# Fitting a nanobody to a HicA family toxin

A surface that mixes oily side chains with charges of both signs poses a chemical problem: a binder must cover the nonpolar parts while leaving each polar group with either water or a partner. This site on the type II toxin-antitoxin system HicA family toxin of Pelistega suis is such a surface, and the binder is a nanobody of 123 residues. All structures and outcomes here are computed predictions, and none comes from an experiment.

Target sequence: MSTIEKLYERLRKIPPPKDFKFEQLITLLTHFGCSLHEQRGGSSHKYFIFNSSRYGIVRLDMAKPHPSSNLKPYQIKAALLFINKYGII

Starting nanobody: QVKLEESGGGSVQAGGSLRLSCAASGHISSFRAMGWFRQVPGKEREGVARIDLSSGFRWYADSVRDRFTISQDNAKNTVYLQMNSLKLEDTAIYYCTLQSRFGSLFPDEVDVWGQGTQVTVSS

Here is the predicted structure of the unmutated complex.
Amino acid sequence: MSTIEKLYERLRKIPPPKDFKFEQLITLLTHFGCSLHEQRGGSSHKYFIFNSSRYGIVRLDMAKPHPSSNLKPYQIKAALLFINKYGII
Amino acid sequence: QVKLEESGGGSVQAGGSLRLSCAASGHISSFRAMGWFRQVPGKEREGVARIDLSSGFRWYADSVRDRFTISQDNAKNTVYLQMNSLKLEDTAIYYCTLQSRFGSLFPDEVDVWGQGTQVTVSS
């Protein structure tokens, strides 16, 4: 099982993992064809862009969690909803 | 110019197995994903299984996971779909596909379609 397969299966776990890092989400979504962007040079507010052939440009807004980089449960749910709604995988 | 040639389709009783093959003619190094869609008449084509050609990541539709296995043979530019424990609802035309982007499961993202092979499951 590839590293990307392991990340995706962890993201989908029930209950959601408490130690899924924001950087791991970047790795996963970038592999699936998303790009990461920042507002105004280094703010904690990020967004992922996907160019869906069916829906056009779509985005997922997300703040990098602090002080740890662990995603909160609602962020994991938002990422999964984004993936499912736009057929990103 | 890449062409996809499917084989292995046919009729089988429920609970049986089939193995589909898809050979690509030409260079596929510019593509990210190779896989299978299926279509029941009157419905949109739906993704069945897909493999990322660079990372080996494999995706399966929930309706087929644990029963179907996608694999690739790099030496032959070929992917296989092993279909076990076949059900009546697996009856469809199965299409081999190539995609230049990995992260989309919609048919709109497919760059190359095979001609399709019929799989018929009977009781």

Residues are numbered sequentially along each chain, without an antibody numbering scheme. Every swap is in the binder, and each design is made from and compared with the parent, meaning the best design so far.

## The loops around target Phe32

Does combining p.Arg32Tyr, p.Phe57Thr and p.Gly103Asn make the association less stable? Yes, it is predicted to be far less stable, and the parent stays. In the parent, CDR1 Arg32 hydrogen-bonds to the backbone of target His31, CDR2 Phe57 lies against target Ile4, Glu5, Tyr8, Phe32 and Ile89, and CDR3 Gly103 skims the surface. Threonine probably covers that largely nonpolar patch poorly, but the variant cannot be placed reliably, and no single swap can be blamed.

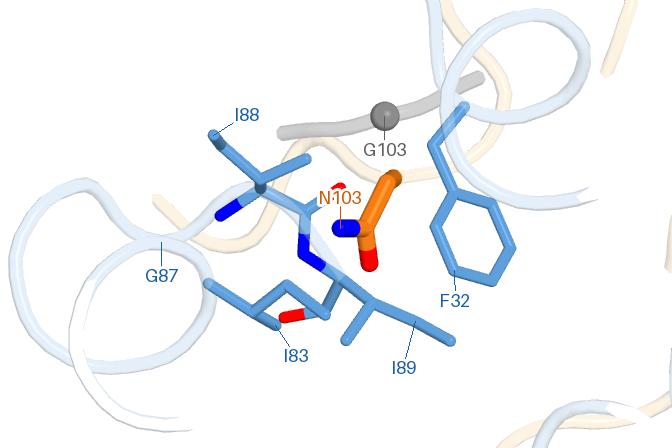
The p.Gly103Asn variant is laid onto the parent's pose near target Phe32, Gly87 and Ile88, with the old residue gray, the new one orange and the target blue. Here and below, any dashes link polar atoms that lie close in one sampled model; a bond that most other predictions lack is treated as absent in the text.

Would you expect p.Arg101Glu with p.Gly103Leu to push affinity up or down? Down, by prediction, so neither is kept. The parent's Arg101, in CDR3, rests against target Phe50 and hydrogen-bonds to the backbone of target Asn51. Reversing its charge while adding bulk at nearby position 103 may unseat the loop, though the new arrangement is too uncertain to read.

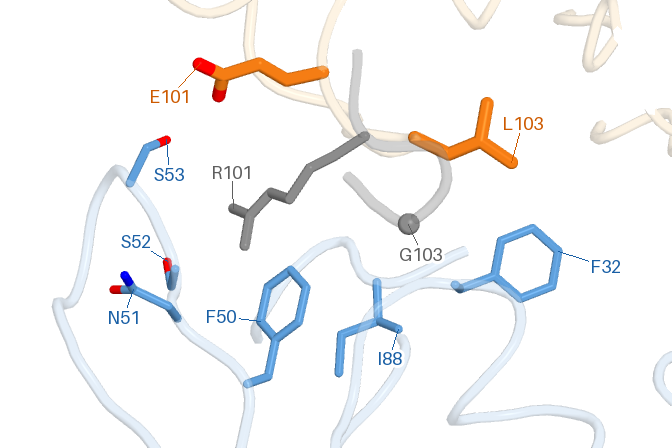
The swaps p.Gly103Leu and p.Arg101Glu are shown with target Phe32, Phe50, Asn51 and Ile88.

Following p.Phe102Pro, p.Gly103Ser and p.Leu105Ser in CDR3, how does the binder compare with the parent? It is predicted to bind far better, and all three swaps pass into the new parent. Where glycine only grazes the surface, Ser103 nestles against target Phe32, Phe50 and Ile88. Pro102 keeps the phenylalanine's contact with target Phe32 but leaves His31. Ser105 gives up the leucine's backbone hydrogen bond with target Gly87 and most of its contact with Ile89, while binder Asp108 settles against target Arg54. Serine plausibly fills a small recess as proline stiffens the loop, but the credit belongs to the set.

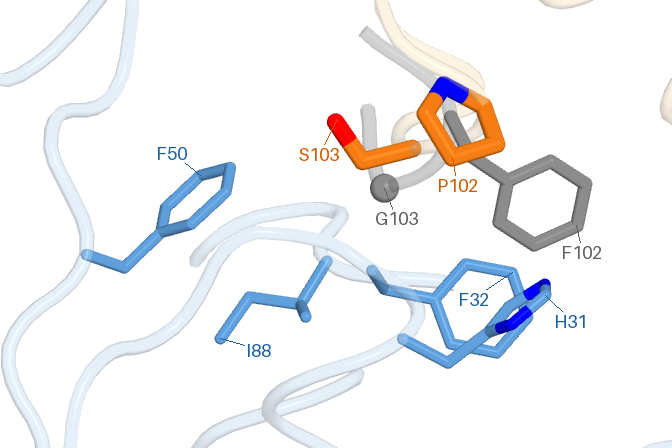
The swaps p.Gly103Ser and p.Phe102Pro appear beside target His31, Phe32, Phe50 and Ile88.

True or false: p.Ser103Arg with p.Ser104Gln changes binding very little? False; predicted binding deteriorates, and the parent stands. Arg103 contacts target Phe32 and hydrogen-bonds to its backbone, but leaves Phe50 and Ile88. The parent's Ser104 bonds backbone to backbone with target Gly87 and Ile88; Gln104 keeps only the Gly87 link, while lying against that residue and target Phe50. Binder Arg101 also loses target Phe50 and Asn51, and binder Asp52 its bond to target His31. The longer side chains seem to displace their neighbors.

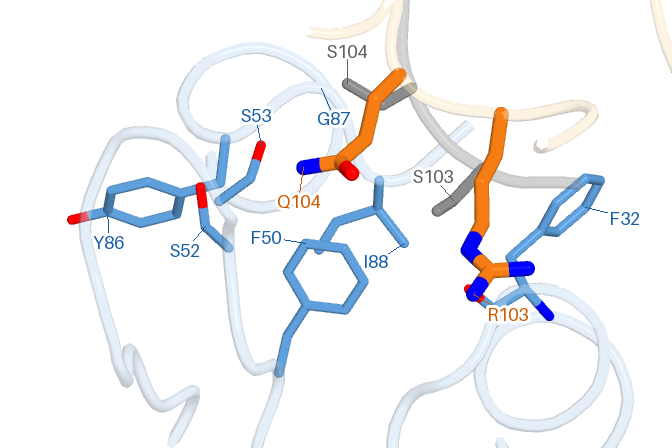
The swaps p.Ser104Gln and p.Ser103Arg are drawn with target Phe32, Phe50, Gly87 and Ile88.

Is the design with p.Pro102Phe, p.Ser103Gly and p.Phe106Glu an improvement? No, it is a predicted step backward and is set aside. Phe102 still meets target Phe32, but Gly103 lacks the serine's close fit. The parent's Phe106, also in CDR3, spreads across target Arg54, Tyr55, Tyr86 and Gly87, whereas Glu106 offers just a salt bridge to Arg54. An ion pair may be poor payment for that aromatic coverage, although the two reversions could also account for the decline.

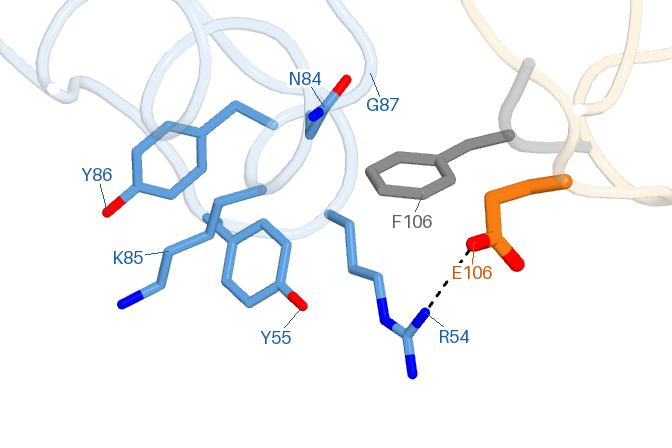
The swap p.Phe106Glu is shown among target Arg54, Tyr55, Tyr86 and Gly87.

## CDR2 and the target's first helix

If the parent acquires p.Arg50Lys, p.Phe57Trp and p.Ser104Arg, which way does binding move? Steeply downward, the prediction says, so the parent is unchanged. In CDR2, Lys50 loses the arginine's faint contact with target Ile89, and Trp57 covers the phenylalanine's patch except for target Ile4. Arg104 lacks the serine's backbone bond with target Ile88. Binder Arg58 loses its backbone bond to target Glu5, binder Trp59 leaves target Ile89, and binder Asp62 parts from target Arg12, which together suggest that this whole flank shifts.

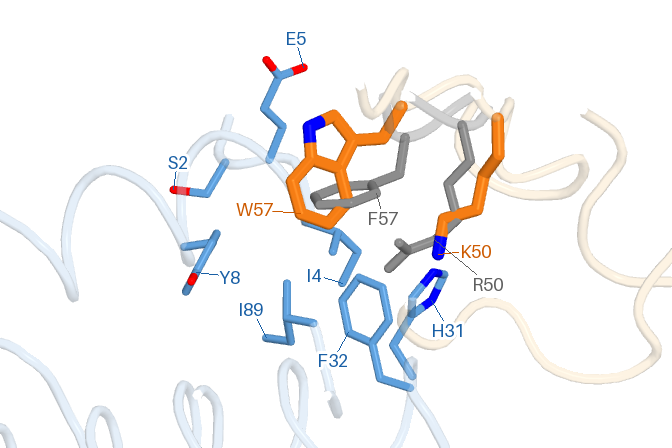
The swaps p.Phe57Trp and p.Arg50Lys appear with target Ile4, Glu5, Tyr8, Phe32 and Ile89.

Does p.Arg50Ser with p.Gly56Val make the association less stable? Yes, computed stability falls sharply, and both are dropped. Ser50 has no lasting target contact, and Val56, like the glycine, only brushes target Glu5. These local changes explain little. Farther off, binder Ser103 leaves target Phe32 and Phe50, and binder Ser104 loses its backbone pairing with target Gly87, so the CDR2 swaps may act by disturbing CDR3.

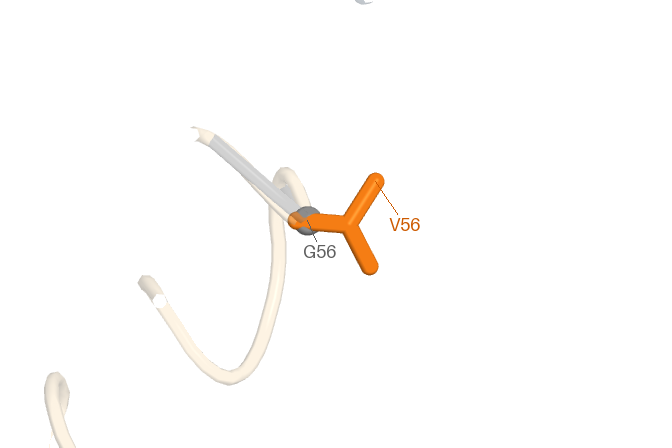
The swap p.Gly56Val is shown with no target residue near enough to draw.

In your view, does p.Arg50His with p.Phe57Gln push affinity up or down? Far down, as modelled, and the parent remains. The swaps remove the arginine beside target Ile89 and put a polar amide where a ring meets target Ile4, Tyr8 and Phe32. Lost nonpolar contact is a reasonable guess, but there is no dependable structure to check it against.

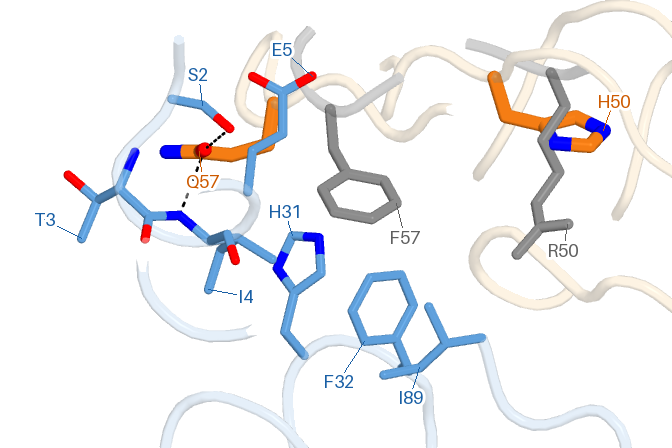
The swaps p.Phe57Gln and p.Arg50His are drawn near target Ile4, Glu5, Phe32 and Ile89.

Following p.Asp52Tyr alone, how does the binder compare with the parent? It is predicted to bind worse, so Asp52 stays. This CDR2 position trades a hydrogen bond to target His31 for contact with target Phe32. Binder Arg32 and Ser55 gain hydrogen bonds to target His31, and binder Arg50 to the backbone of target Ile89. Yet CDR3 loses contacts with target Phe50, Arg54 and Ile88, so making room for the ring may cost more than the new bonds return.

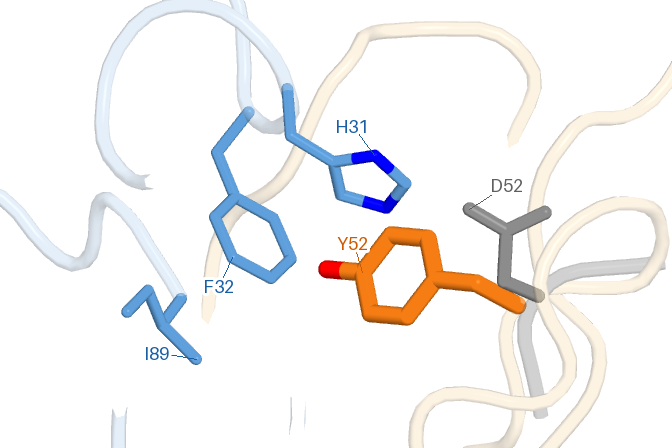
The swap p.Asp52Tyr appears beside target His31, Phe32 and Ile89.

True or false: p.Arg58Lys with p.Arg101Lys changes binding very little? False; modelled binding weakens, and both arginines stay. Lys58, in CDR2, keeps the backbone hydrogen bond to target Glu5 but loses the salt bridge. Lys101 gives up target Phe50 and the bond to Asn51, merely skirting Asn51 and Ser53. Charge is conserved, so arginine's flat, hydrogen-bonding tip probably matters at one or both positions.

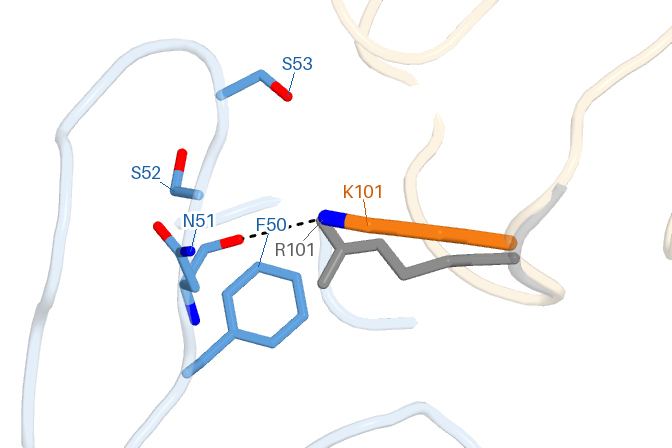
The swap p.Arg101Lys is shown with target Phe50, Asn51, Ser52 and Ser53.

## The polar edges at target Arg54 and His31

Is the design with p.Gly56Thr, p.Phe57Ile and p.Asp108Ile an improvement? No, it is a large predicted step backward and goes no further. The parent's Asp108, in CDR3, lies against target Ser53 and forms a salt bridge with target Arg54, which isoleucine cannot do. In CDR2, branched side chains replace both a flexible glycine and the ring at position 57. Any of these could hurt, and the variant's placement is too doubtful to tell them apart.

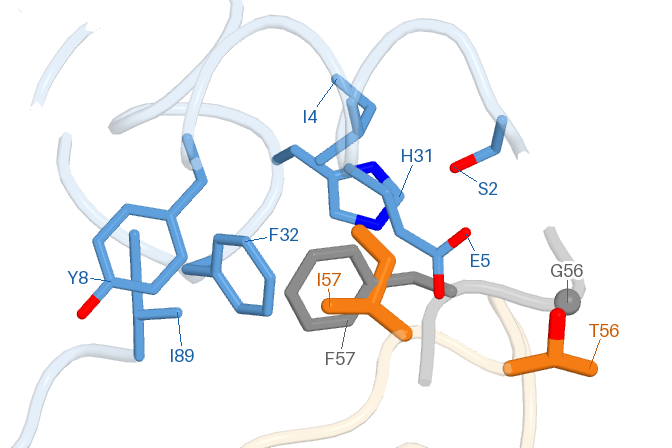
The swaps p.Phe57Ile and p.Gly56Thr appear with target Ile4, Glu5, Tyr8 and Phe32.

Suppose the parent acquires p.Gly56His and p.Asp108Glu: which way does binding move? Upward, by prediction, and this design becomes the parent. His56 stays at the fringe of target Glu5, and Glu108 keeps the aspartate's contacts with target Ser53 and Arg54, including the salt bridge. Binder Ser55 gains a hydrogen bond to target His31, while binder Ser104 loses its backbone bond with target Ile88. The longer acid may reach its partner more comfortably, but the contacts do not clearly explain the gain or assign it to either swap.

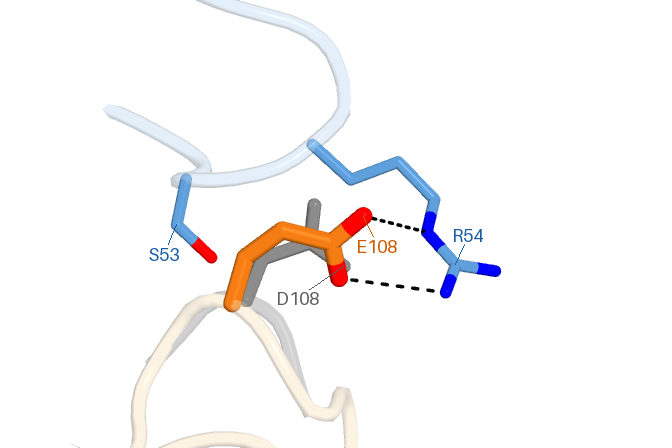
The swap p.Asp108Glu is drawn beside target Ser53 and Arg54.

Does p.Asp52Tyr make the association less stable in this new parent? Yes, it is predicted to, and the swap is left out. Asp52 now only grazes target His31, and Tyr52 again reaches target Phe32. Binder Arg50 and Ser105 gain bonds to the backbone of target Ile89, but CDR3 loses contacts with target Phe50, Ser53 and Gly87. With no aspartate hydrogen bond to lose here, tyrosine's bulk is the likelier cause in both settings.

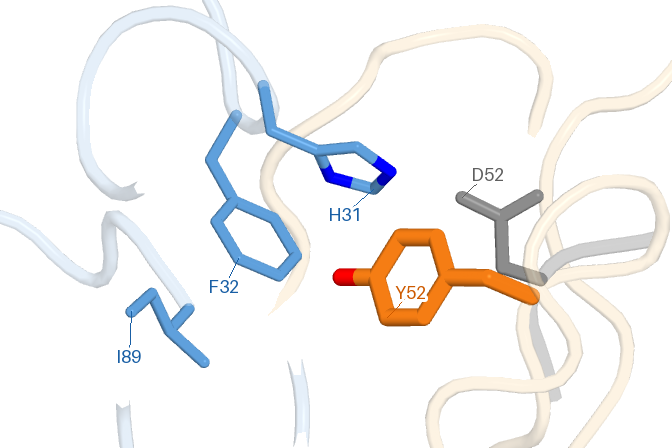
The swap p.Asp52Tyr is shown near target His31, Phe32 and Ile89.

What is your guess: does p.Glu108Gln with p.Glu109Tyr push affinity up or down? Predicted affinity goes far down, so both glutamates stay. In the parent, Glu108 pairs with target Arg54, and Glu109 lies against target Ser53 and hydrogen-bonds to it. Removing both negative charges beside an arginine probably weakens this edge, although no trustworthy arrangement emerges for the variant.

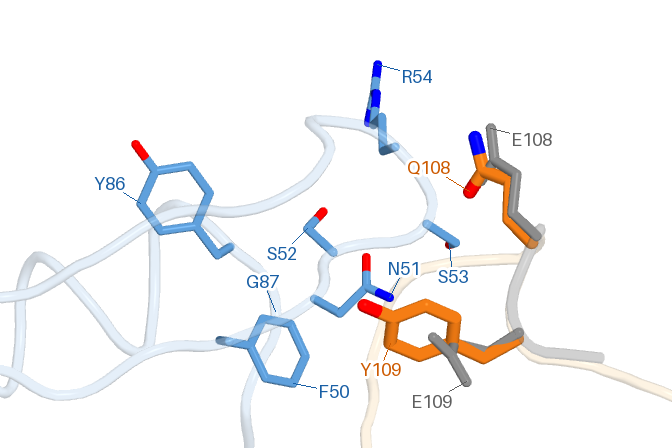
The swaps p.Glu109Tyr and p.Glu108Gln appear with target Phe50, Ser53, Arg54 and Tyr86.

Following p.Asp52Ser, p.Ser55Leu and p.Phe57Met in CDR2, how does the binder compare with the parent? It is expected to bind far worse, and none is kept. Ser52 makes no persistent target contact, and Leu55 replaces a hydrogen bond to target His31 with simple packing. Met57 retains most of the phenylalanine's patch but misses target Ile89. A flexible chain may substitute poorly for a flat ring, though the polar losses could matter too.

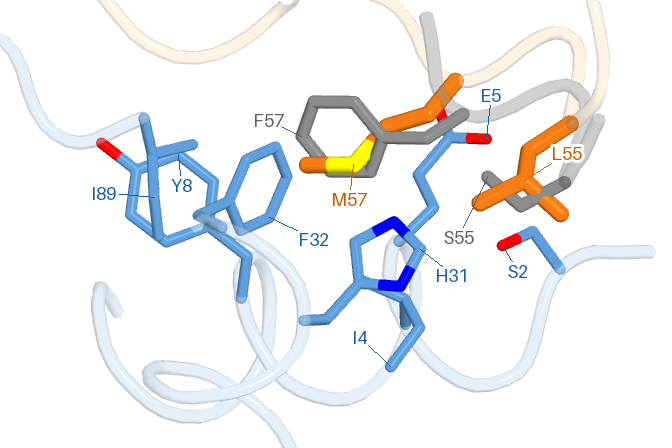
The swaps p.Phe57Met and p.Ser55Leu are drawn with target Ile4, Tyr8, His31, Phe32 and Ile89.

## Around the target's chain ends

True or false: p.Ser105Pro changes binding very little? False; predicted binding improves, and Pro105 joins the parent. The serine hardly reaches target Gly87, whereas the proline ring sits against it, although binder Ser103 loses contact with target Ile88. This swap is made alone, so the gain is its own. Closer packing and a loop held nearer its bound shape are plausible reasons.

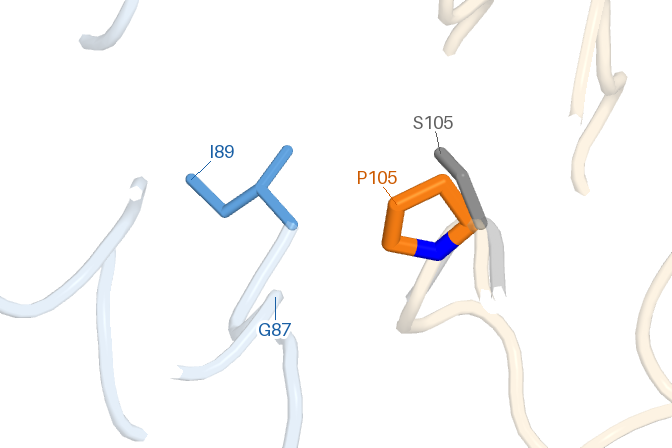
The swap p.Ser105Pro is shown beside target Gly87 and Ile89.

Is the design with p.Arg50Leu and p.Ser104Thr an improvement? No, computed binding takes a long step backward, and the parent holds. Leu50 loses the light touch on target Ile89. Thr104 still hydrogen-bonds to target Gly87, but without the serine's backbone pairing. Binder Trp59 leaves target Ile89, binder Asp62 loses its salt bridge to target Arg12, and binder Ser103 its bond to the backbone of target Phe32. Every design replacing Arg50 fares much worse, hinting at a structural role, though none changes it alone.

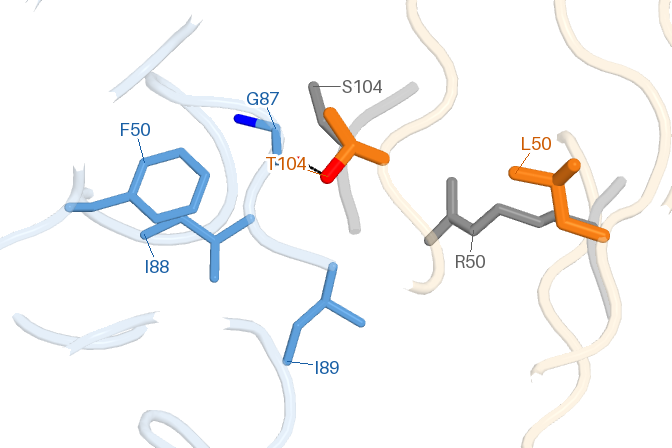
The swaps p.Ser104Thr and p.Arg50Leu appear with target Phe50, Gly87, Ile88 and Ile89.

If the parent acquires p.Ser55Asp, p.Arg58Gly and p.Gln99Ser, which way does binding move? Far downward in the prediction, so none is adopted. Asp55 turns a marginal contact with target His31 into a hydrogen bond, and CDR3 position 99 has no stable target contact before or after. Gly58 loses both the salt bridge and the backbone bond to target Glu5. Binder Ser103 exchanges target Phe32 for bonds to the Gly87 and Ile88 backbones, and binder Arg101 leaves target Phe50. Losing the hold on Glu5 probably contributes, but its share is unknown.

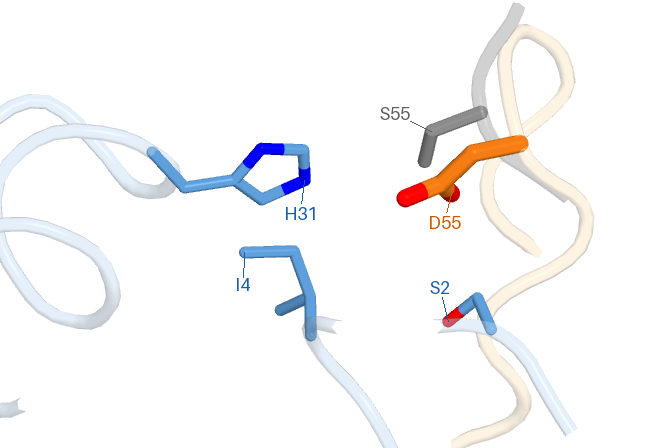
The swap p.Ser55Asp is drawn near target Ser2, Ile4 and His31.

## The whole interface

The best design overall carries p.Gly56His, p.Phe102Pro, p.Gly103Ser, p.Leu105Pro and p.Asp108Glu, and is predicted to bind far better than the starting nanobody.

Final sequence: QVKLEESGGGSVQAGGSLRLSCAASGHISSFRAMGWFRQVPGKEREGVARIDLSSHFRWYADSVRDRFTISQDNAKNTVYLQMNSLKLEDTAIYYCTLQSRPSSPFPEEVDVWGQGTQVTVSS

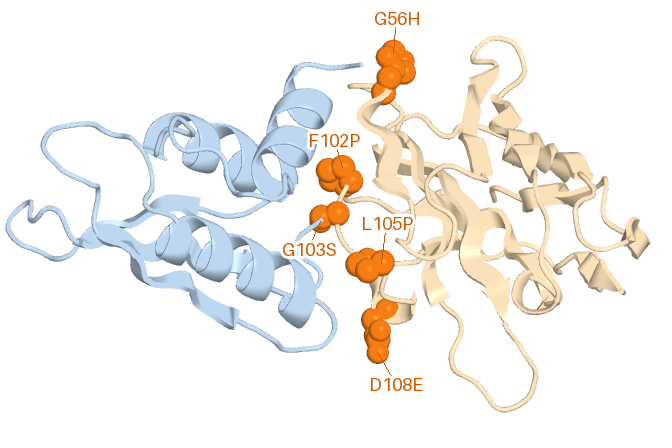
The final complex is shown with the target pale blue, the binder pale orange and the side chains that differ from the start as orange spheres.

In CDR2, the predictions favor phenylalanine at 57 over the nonpolar patch of target Ile4, Tyr8, Phe32 and Ile89, arginine at 58 against target Glu5, and arginine at 50 despite its scant contact. Binder Trp59 meets target Ile89, and framework Glu44 and Asp62 pair with target Arg54 and Arg12 respectively, though no swap tests these three.

In CDR3, they favor arginine at 101 against target Phe50, a small serine at 103 beside target Phe32 and Phe50, and serine at 104 bonding to the backbone of target Gly87, with prolines at 102 and 105 on either side. An aromatic ring at 106 and acids at 108 and 109 suit the target loop from Ser53 to Tyr55.

The predictions disfavor tyrosine at binder position 52, side chains larger than serine at 103 and 104, and removal of the acids facing target Ser53 and Arg54. Even designs with mild-looking swaps, such as lysine for arginine, lose ground. Only proline at 105 and tyrosine at 52 are tested alone, so the other preferences are inferences from swaps made together.